Interviewer: Which surface of the target, a WYL domain-containing protein from Legionella, does this 87-residue minibinder cover at the start?

Target: MNLIEHMINHAIINRKIIHFIYDGYVRQVEPHHYGILNQSMQLHGYQISNGSKSGELPEWRNFKFDHIQNLSINDHTFERRPDHHPFNSNYSKIIKTV

Starting binder: SELAELLKILKAIQTMSPAAKKALVRELAKIPKIMPLIEKLYYELSEVADRDPEAEILKDIAFDLGQAVKEARKEEGEEGGEEEESQ

Structure prediction before any mutation:
């Protein structure tokens, strides 16, 4: 298990908010599950603040692990969002979910 | 109820042979609404897992069952849609 996977796994298990840089934007995210989507390792999280190209926040987003930079785990926790549907999703494999 | 029947199946899985589990998974994969049901049961078990050891075990079985059904559907060519990469 590499460092990014270990950190995301830990944050999901402990329901901690994470921060990272993705496509040039700082992201504050509630990590809900990760696994294989479109043949790559990706994180499914609820982005609660900071920028994105699509513009709308808060919103569910997928983040390719290979594009995640400067990942940090916050002491603030979150509660599972009621509209989270990890098993009924386009992820071909779920590795960890809240 | 459908949830009660799925719960009985989760309990039965603990004692099934690998061949019986595989056959069961393939039959469950044919049921269109099975994934929402597995998901609902997973969340209900998760709500009590910290204080009920049997619920913790069954929660993990439900998770594994959901993954097995997804894999079985993929082998039969029943793939879901694709989600767009996030921004």
């Amino acid at each position: 298990m590499n460092l990014i996977e270990h950190m995301i796994n830990h944050a999901i298990i402990n329901r901690k908010i994470i921060h990272f840089i993705y496509d040039g934007y700082v992201r504050q995210v509630e990590p809900h599950h990760y696994g294989i989507l479109n043949q790559s390792m990706q994180l499914h999280g609820y982005q609660i603040s900071n920028g994105s190209k699509s513009g709308e926040l808060p919103e569910w987003r997928n983040f390719k692990f290979d594009h995640i930079q400067n990942l940090s785990i916050n002491d603030h926790t979150f509660e599972r969002r009621p509209d989270h549907h990890p098993f009924n999703s386009n992820y071909s494999k779920i590795i960890k979910t809240v | 109820s459908e949830l009660a029947e799925l719960l009985k199946i989760l309990k039965a899985i603990q004692t099934m042979s690998p061949a019986a589990k595989k056959a069961l998974v393939r039959e469950l994969a044919k049921i269109p609404k099975i994934m929402p049901l597995i998901e609902k049961l997973y969340y209900e078990l998760s709500e009590v897992a910290d204080r009920d050891p049997e619920a913790e075990i069954l929660k993990d079985i439900a998770f594994d069952l959901g993954q097995a059904v997804k894999e079985a559907r993929k082998e039969e060519g029943e793939e879901g849609g694709e989600e767009e990469e996030s921004q």

Designer: Its third and fourth helices cover the target's loop around Phe87 and the strand carrying Ile94 and Thr97, while its acidic tail reaches toward target Arg61 and Asn62. All structures and binding changes here are computed predictions, not measurements.

Interviewer: The starting design is our parent, meaning the best so far. Should Phe63Lys with Ser86Ala count as a gain of binding?

Designer: No, it is predicted to lose binding. Binder Phe63 rests against target Phe87, Ile94 and Thr97, and binder Ser86 hydrogen-bonds to target Asn62. The variant has no reliable pose, but a charged lysine plausibly suits that greasy patch poorly.

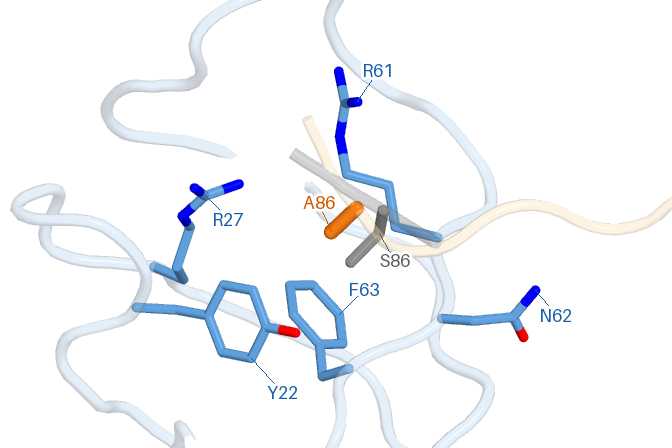
Ser86Ala, with the old side chain gray, the new one orange, and target residues including Arg61, Asn62 and Phe63 blue. Only one of the repeated predictions is pictured each time, with dashes for its possible hydrogen bonds; a bond that most other predictions lack is treated as absent in the text.

Interviewer: Does Lys21Ile, Tyr42Leu and Glu85Ala outperform the parent?

Designer: No, it underperforms in the prediction, and its placement is uncertain. Of these binder residues, only Tyr42 has substantial contacts, with target Phe87 and Thr97. Losing its ring is my suspect, though the trial doesn't isolate it.

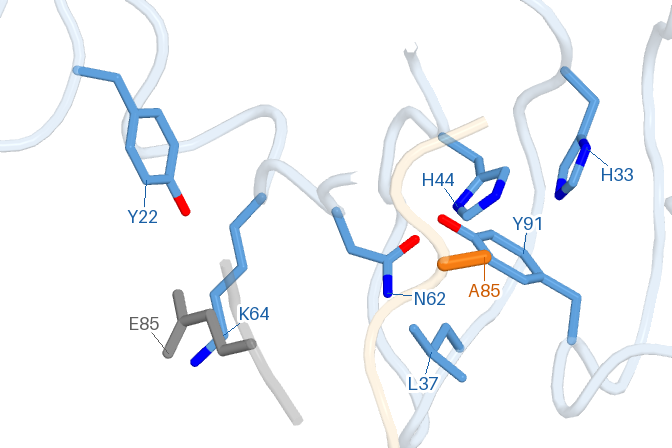
Glu85Ala overlaid on the parent's pose, near target His44, Asn62 and Lys64.

Interviewer: Is Phe63Thr with Glu85Ala an improvement?

Designer: No, it's a predicted step backward, with no dependable pose. Threonine is small and polar, so it probably cannot cover target Phe87, Ile94 and Thr97 as the binder's phenylalanine does.

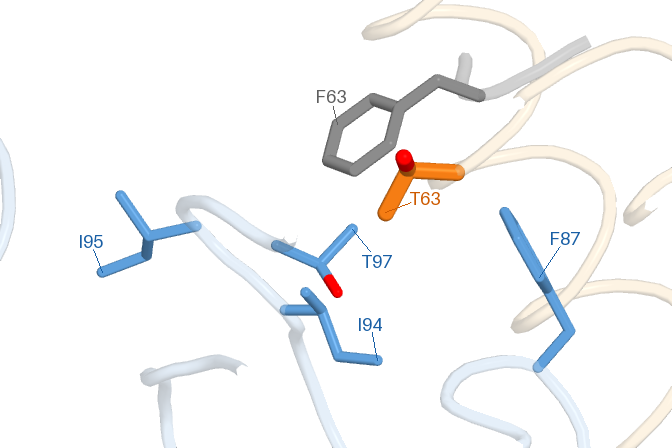
Phe63Thr beside target Phe87, Ile94 and Thr97.

Interviewer: Does Glu83Gln with Ser86Thr gain binding?

Designer: No, the modelled effect is neutral. Binder residue 83 leaves target Leu37 and just grazes Asn90. Binder Thr86 still touches target Asn62 but lacks serine's hydrogen bonds, which suggests those bonds are worth little.

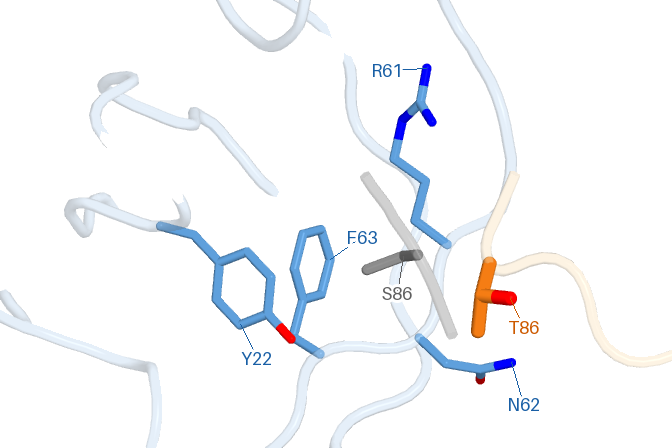
Ser86Thr beside target Arg61, Asn62 and Phe63.

Interviewer: Does Glu82Gln, Glu85Asp and Ser86Thr beat the parent?

Designer: No, they are predicted to perform alike. Binder residue 82 loses its backbone hydrogen bond to target Asn90, Asp85 finds no stable partner, and Thr86 only brushes target Arg61. Again the tail loosens without apparent cost.

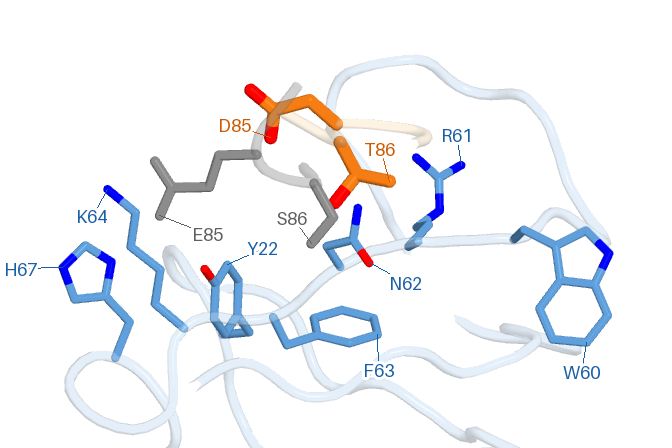
Ser86Thr and Glu85Asp near target Trp60, Arg61 and Asn62.

Interviewer: Is Gln67Met with Glu84Asn an improvement?

Designer: No, computed binding is on par. Binder Gln67 hydrogen-bonds to the backbone of target Ile94; methionine gives that up and lies against target Phe87 and Ile94, perhaps an even trade. The pose shifts, and binder residue 84 moves its faint contact from target Asn62 to Asn90.

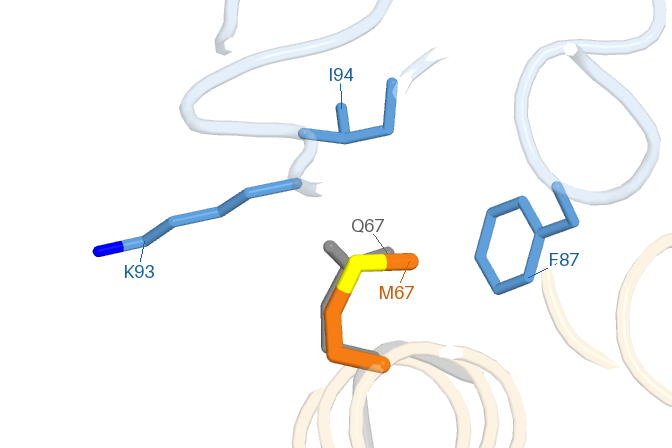
Gln67Met beside target Phe87, Lys93 and Ile94.

Interviewer: Should Glu82Asp, Glu84His and Glu85Lys be considered a gain-of-binding variant?

Designer: No, predicted binding is about the same. None of the new residues holds on to the target, and the backbone bond to target Asn90 disappears. Even a charge reversal passes unnoticed, as one might expect of a mobile, solvent-exposed tail.

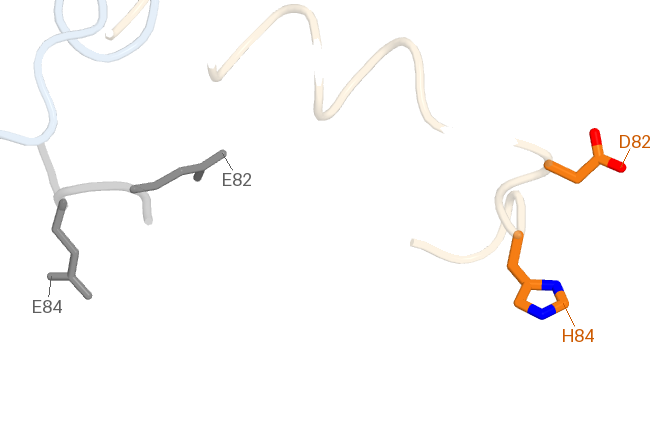
Glu84His and Glu82Asp, with the parent overlaid on the new pose and no target residue near enough to draw.

Interviewer: Does Gly81Ala, Glu82Asp and Ser86Ala outperform the parent?

Designer: No, the model has them level. Binder Ala81 and Asp82 skim target Asn90, while Ala86 stays against target Arg61 and Phe63 without bonding to Asn62. Since Ser86Ala is tolerated here, Phe63Lys probably explains the first trial's loss.

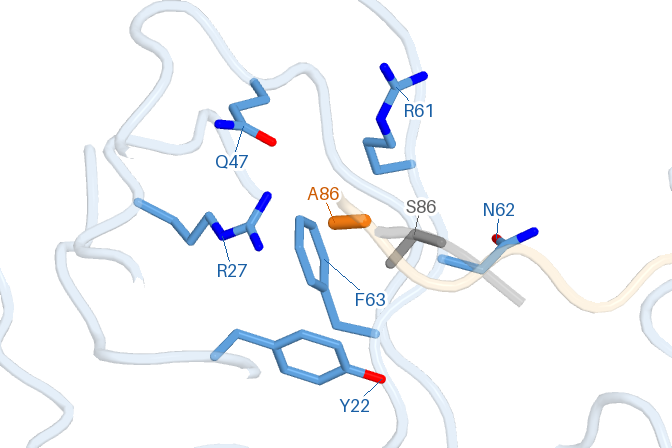
Ser86Ala near target Arg61, Asn62 and Phe63.

Interviewer: Is Phe63Leu, Lys70Phe and Gly81His an improvement?

Designer: No, it's a computed setback, without a trustworthy pose. Binder Lys70 hydrogen-bonds to the target backbone at Phe87, Ser89 and Tyr91, which a phenylalanine side chain cannot do. Leucine also removes the ring at binder position 63, so either mutation could be responsible.

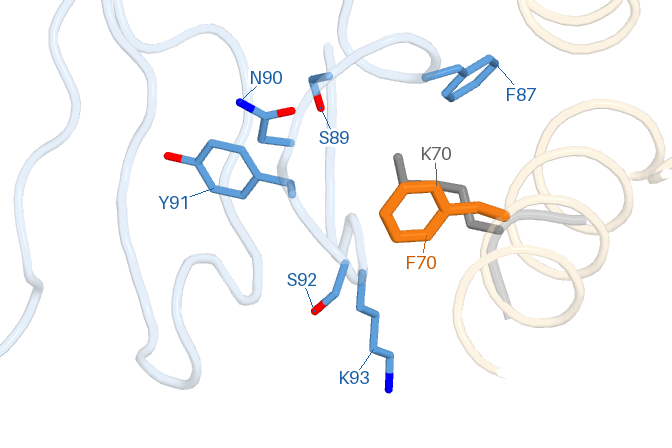
Lys70Phe overlaid on the parent's pose, beside target Phe87, Ser89 and Tyr91.

Interviewer: Does Ser46Asn, Gln67Leu and Glu85Ala gain binding?

Designer: Yes, the predicted gain is large, and this becomes the parent. Binder Ser46 has no lasting contact, whereas the longer asparagine hydrogen-bonds to the backbone of target Thr97 and Val98. Binder Leu67 exchanges the bond to target Ile94 for packing against Phe87 and Ser92, and binder Ala85 lightly touches the area around target Trp60.

The pose also shifts, giving binder Glu47 a salt bridge to target Arg15, while binder Glu39 loses its bond to the backbone of target Phe87. Asn46 is an appealing explanation, because an amide pairs well with exposed backbone, but the mutations share the credit.

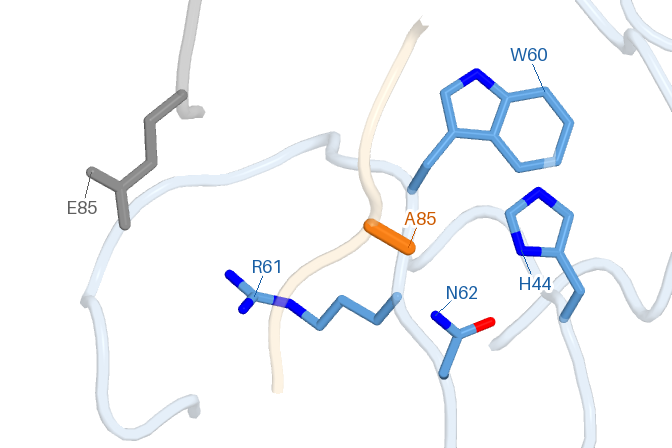
Glu85Ala near target His44, Trp60, Arg61 and Asn62, with the previous binder overlaid on the new pose.

Interviewer: Does Glu39Arg, Asp50Ala and Lys70Pro outperform this new parent?

Designer: No, it is predicted to underperform badly. In the parent, Glu39 hydrogen-bonds to target His85, Asp50 forms a salt bridge with target Lys96, and Lys70 bonds to target Phe87 and Asn88. The variant can't be placed reliably, but it alters all those side chains, and proline may distort the fourth helix.

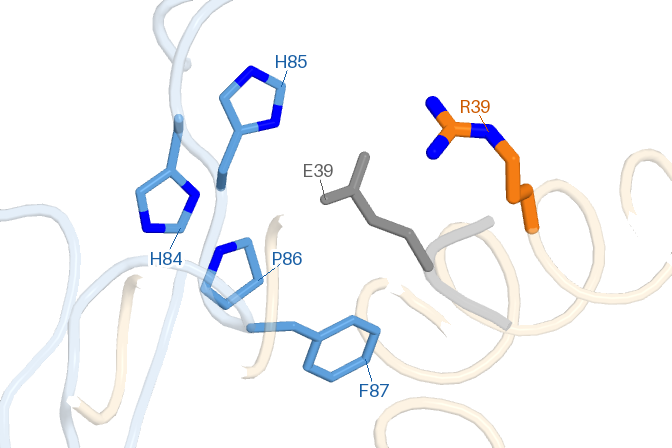
Glu39Arg overlaid on the parent's pose, near target His85 and Phe87.

Interviewer: Is Tyr42Ala, Glu47Lys and Phe63Met an improvement?

Designer: No, it's a large step backward in the model. Binder Ala42 keeps target Phe87 but no longer reaches Pro86 or Thr97. Binder Lys47 loses the salt bridge to target Arg15, whose charge it now shares, and binder Met63 keeps target Phe87 and Ile94 but drops Ser92 and Lys93. The pose shifts, and thinner packing and lost charge pairing probably both contribute.

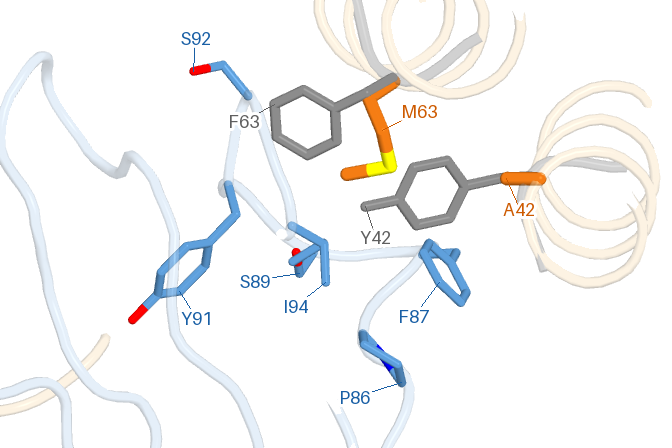
Phe63Met and Tyr42Ala near target Pro86, Phe87 and Ile94, with the parent overlaid on the new pose.

Interviewer: Should Glu39His, Tyr43Trp and Lys70His count as a gain?

Designer: No, predicted binding falls sharply, and no clear pose emerges. Binder Tyr43 fits against target Arg80, His84 and Pro86, hydrogen-bonding to His84. Tryptophan may be too bulky there, and the histidines may not reproduce the bonds that binder Glu39 and Lys70 make to the target loop.

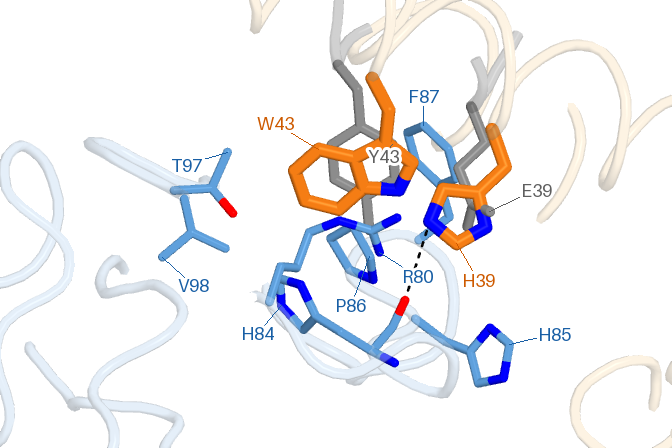
Tyr43Trp and Glu39His near target Arg80, His84, His85 and Pro86.

Interviewer: Does Glu39Pro with Leu67Phe beat the parent?

Designer: No, it falls far behind in the prediction, and its contacts are uncertain. Proline removes the side chain that bonds to target His85 and may kink the binder's third helix. Phenylalanine might also crowd target Phe87 and Ser92, where the leucine sits.

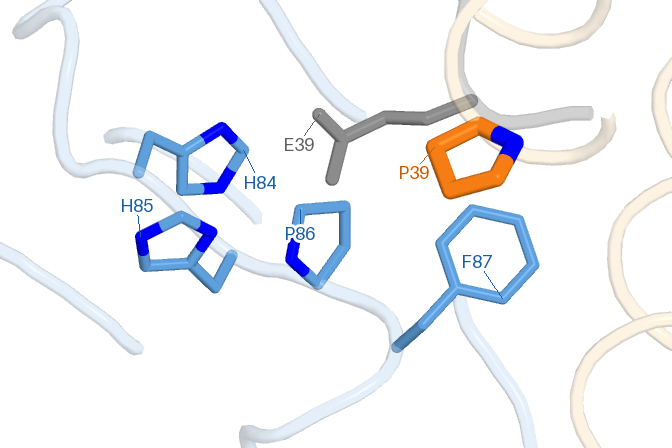
Glu39Pro beside target His84, His85, Pro86 and Phe87.

Interviewer: Is Lys33Gly, Leu41Ile and Tyr42Met an improvement?

Designer: No, it's expected to bind less well. Binder positions 33 and 41 have no persistent target contact before or after. Binder Met42 retains target Pro86 and Phe87 but loses Thr97, suggesting that a flexible chain fills this space less well than a ring, though indirect effects of the other mutations remain possible.

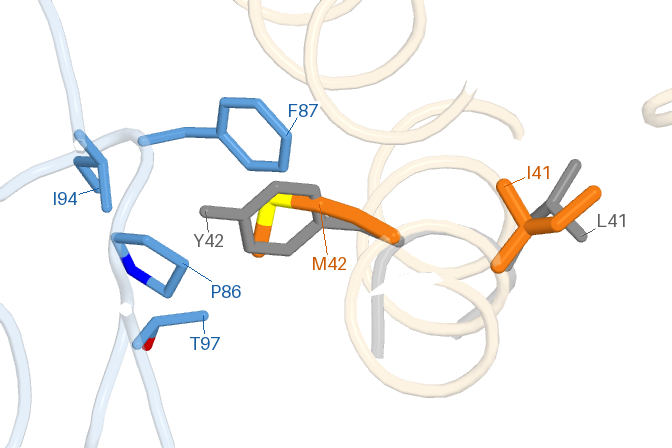
Tyr42Met and Leu41Ile with target Pro86, Phe87, Ile94 and Thr97.

Interviewer: Is Lys21Ala with Tyr42Phe a gain-of-binding variant?

Designer: Yes, it gains greatly in predicted binding and becomes the parent. Binder Phe42 keeps target Pro86, Phe87 and Thr97 and adds Ile94. Nearby, binder Tyr43 picks up target Thr97, and binder Asn46 gains a bond to target Lys96, although the bonds to target His85 and Val98 go.

Leucine, alanine and methionine at position 42 all appear in losing variants, so I infer that this largely nonpolar site favors an aromatic ring, preferably without the hydroxyl. Binder residue 21 makes no steady contact in either form, but its contribution can't be excluded.

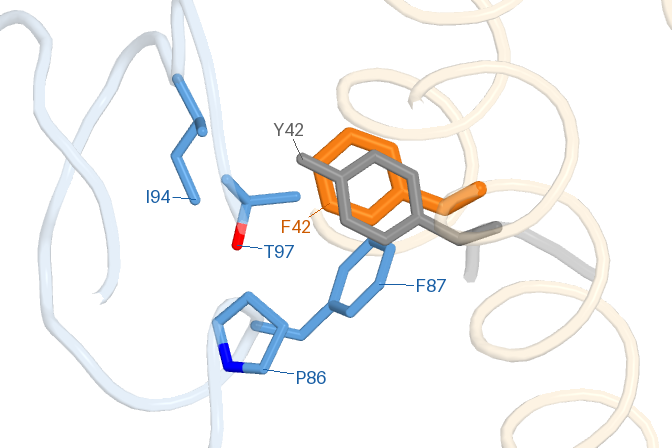
Tyr42Phe beside target Pro86, Phe87, Ile94 and Thr97.

Interviewer: Does Tyr43Met with Lys59Ala outperform that parent?

Designer: No, it underperforms in the model. Binder Met43 keeps target Arg80 and Thr97 but loses Pro86 and the hydrogen bond to His84. Binder Ala59 cannot make lysine's bonds to the backbone of target Ile94 and Ile95. New contacts, including a salt bridge from binder Glu39 to target Arg80, apparently don't compensate.

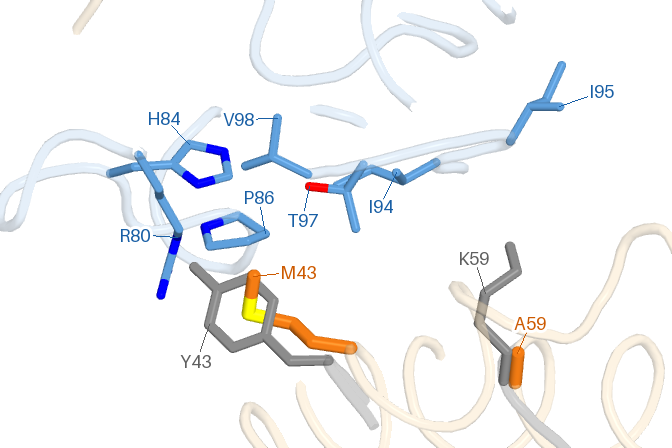
Tyr43Met and Lys59Ala near target Arg80, His84, Ile94 and Ile95.

Interviewer: Which design comes out best overall?

Designer: The one carrying Lys21Ala, Tyr42Phe, Ser46Asn, Gln67Leu and Glu85Ala. It is predicted to bind far better than the start, with a confidently modelled interface.

Its sequence is: SELAELLKILKAIQTMSPAAAKALVRELAKIPKIMPLIEKLFYELNEVADRDPEAEILKDIAFDLGLAVKEARKEEGEEGGEEEASQ

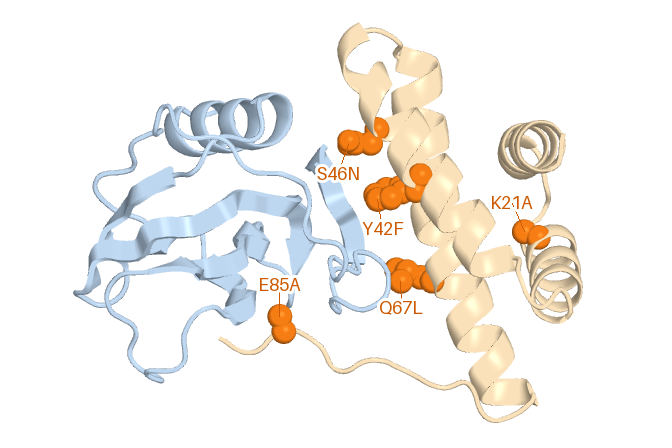
The final complex, with the target pale blue, the binder pale orange, and side chains that differ from the start as orange spheres.

Interviewer: So what does this target want from a binder?

Designer: The predictions favor a nonpolar cradle around target Phe87, with binder Phe42 and Phe63 also reaching target Ile94, and binder Met35, Ile38 and Glu39 adding packing. Leu67 arrives in a winning combination but isn't among the final design's main contacts.

Around that core, they favor polar side chains with specific partners. Binder Tyr43 bonds to target His84, while binder Asn46, Lys59 and Lys70 bond to target backbone. The binder's acidic Glu47 and Asp50 pair with target Arg15 and Lys96, respectively.

They disfavor variants that remove the rings at binder positions 42 and 63, replace those polar partners, or put proline in the contacting helices, though each lesson rests on combined mutations. Changes confined to the tail make little predicted difference, so the third and fourth helices appear to carry the interface.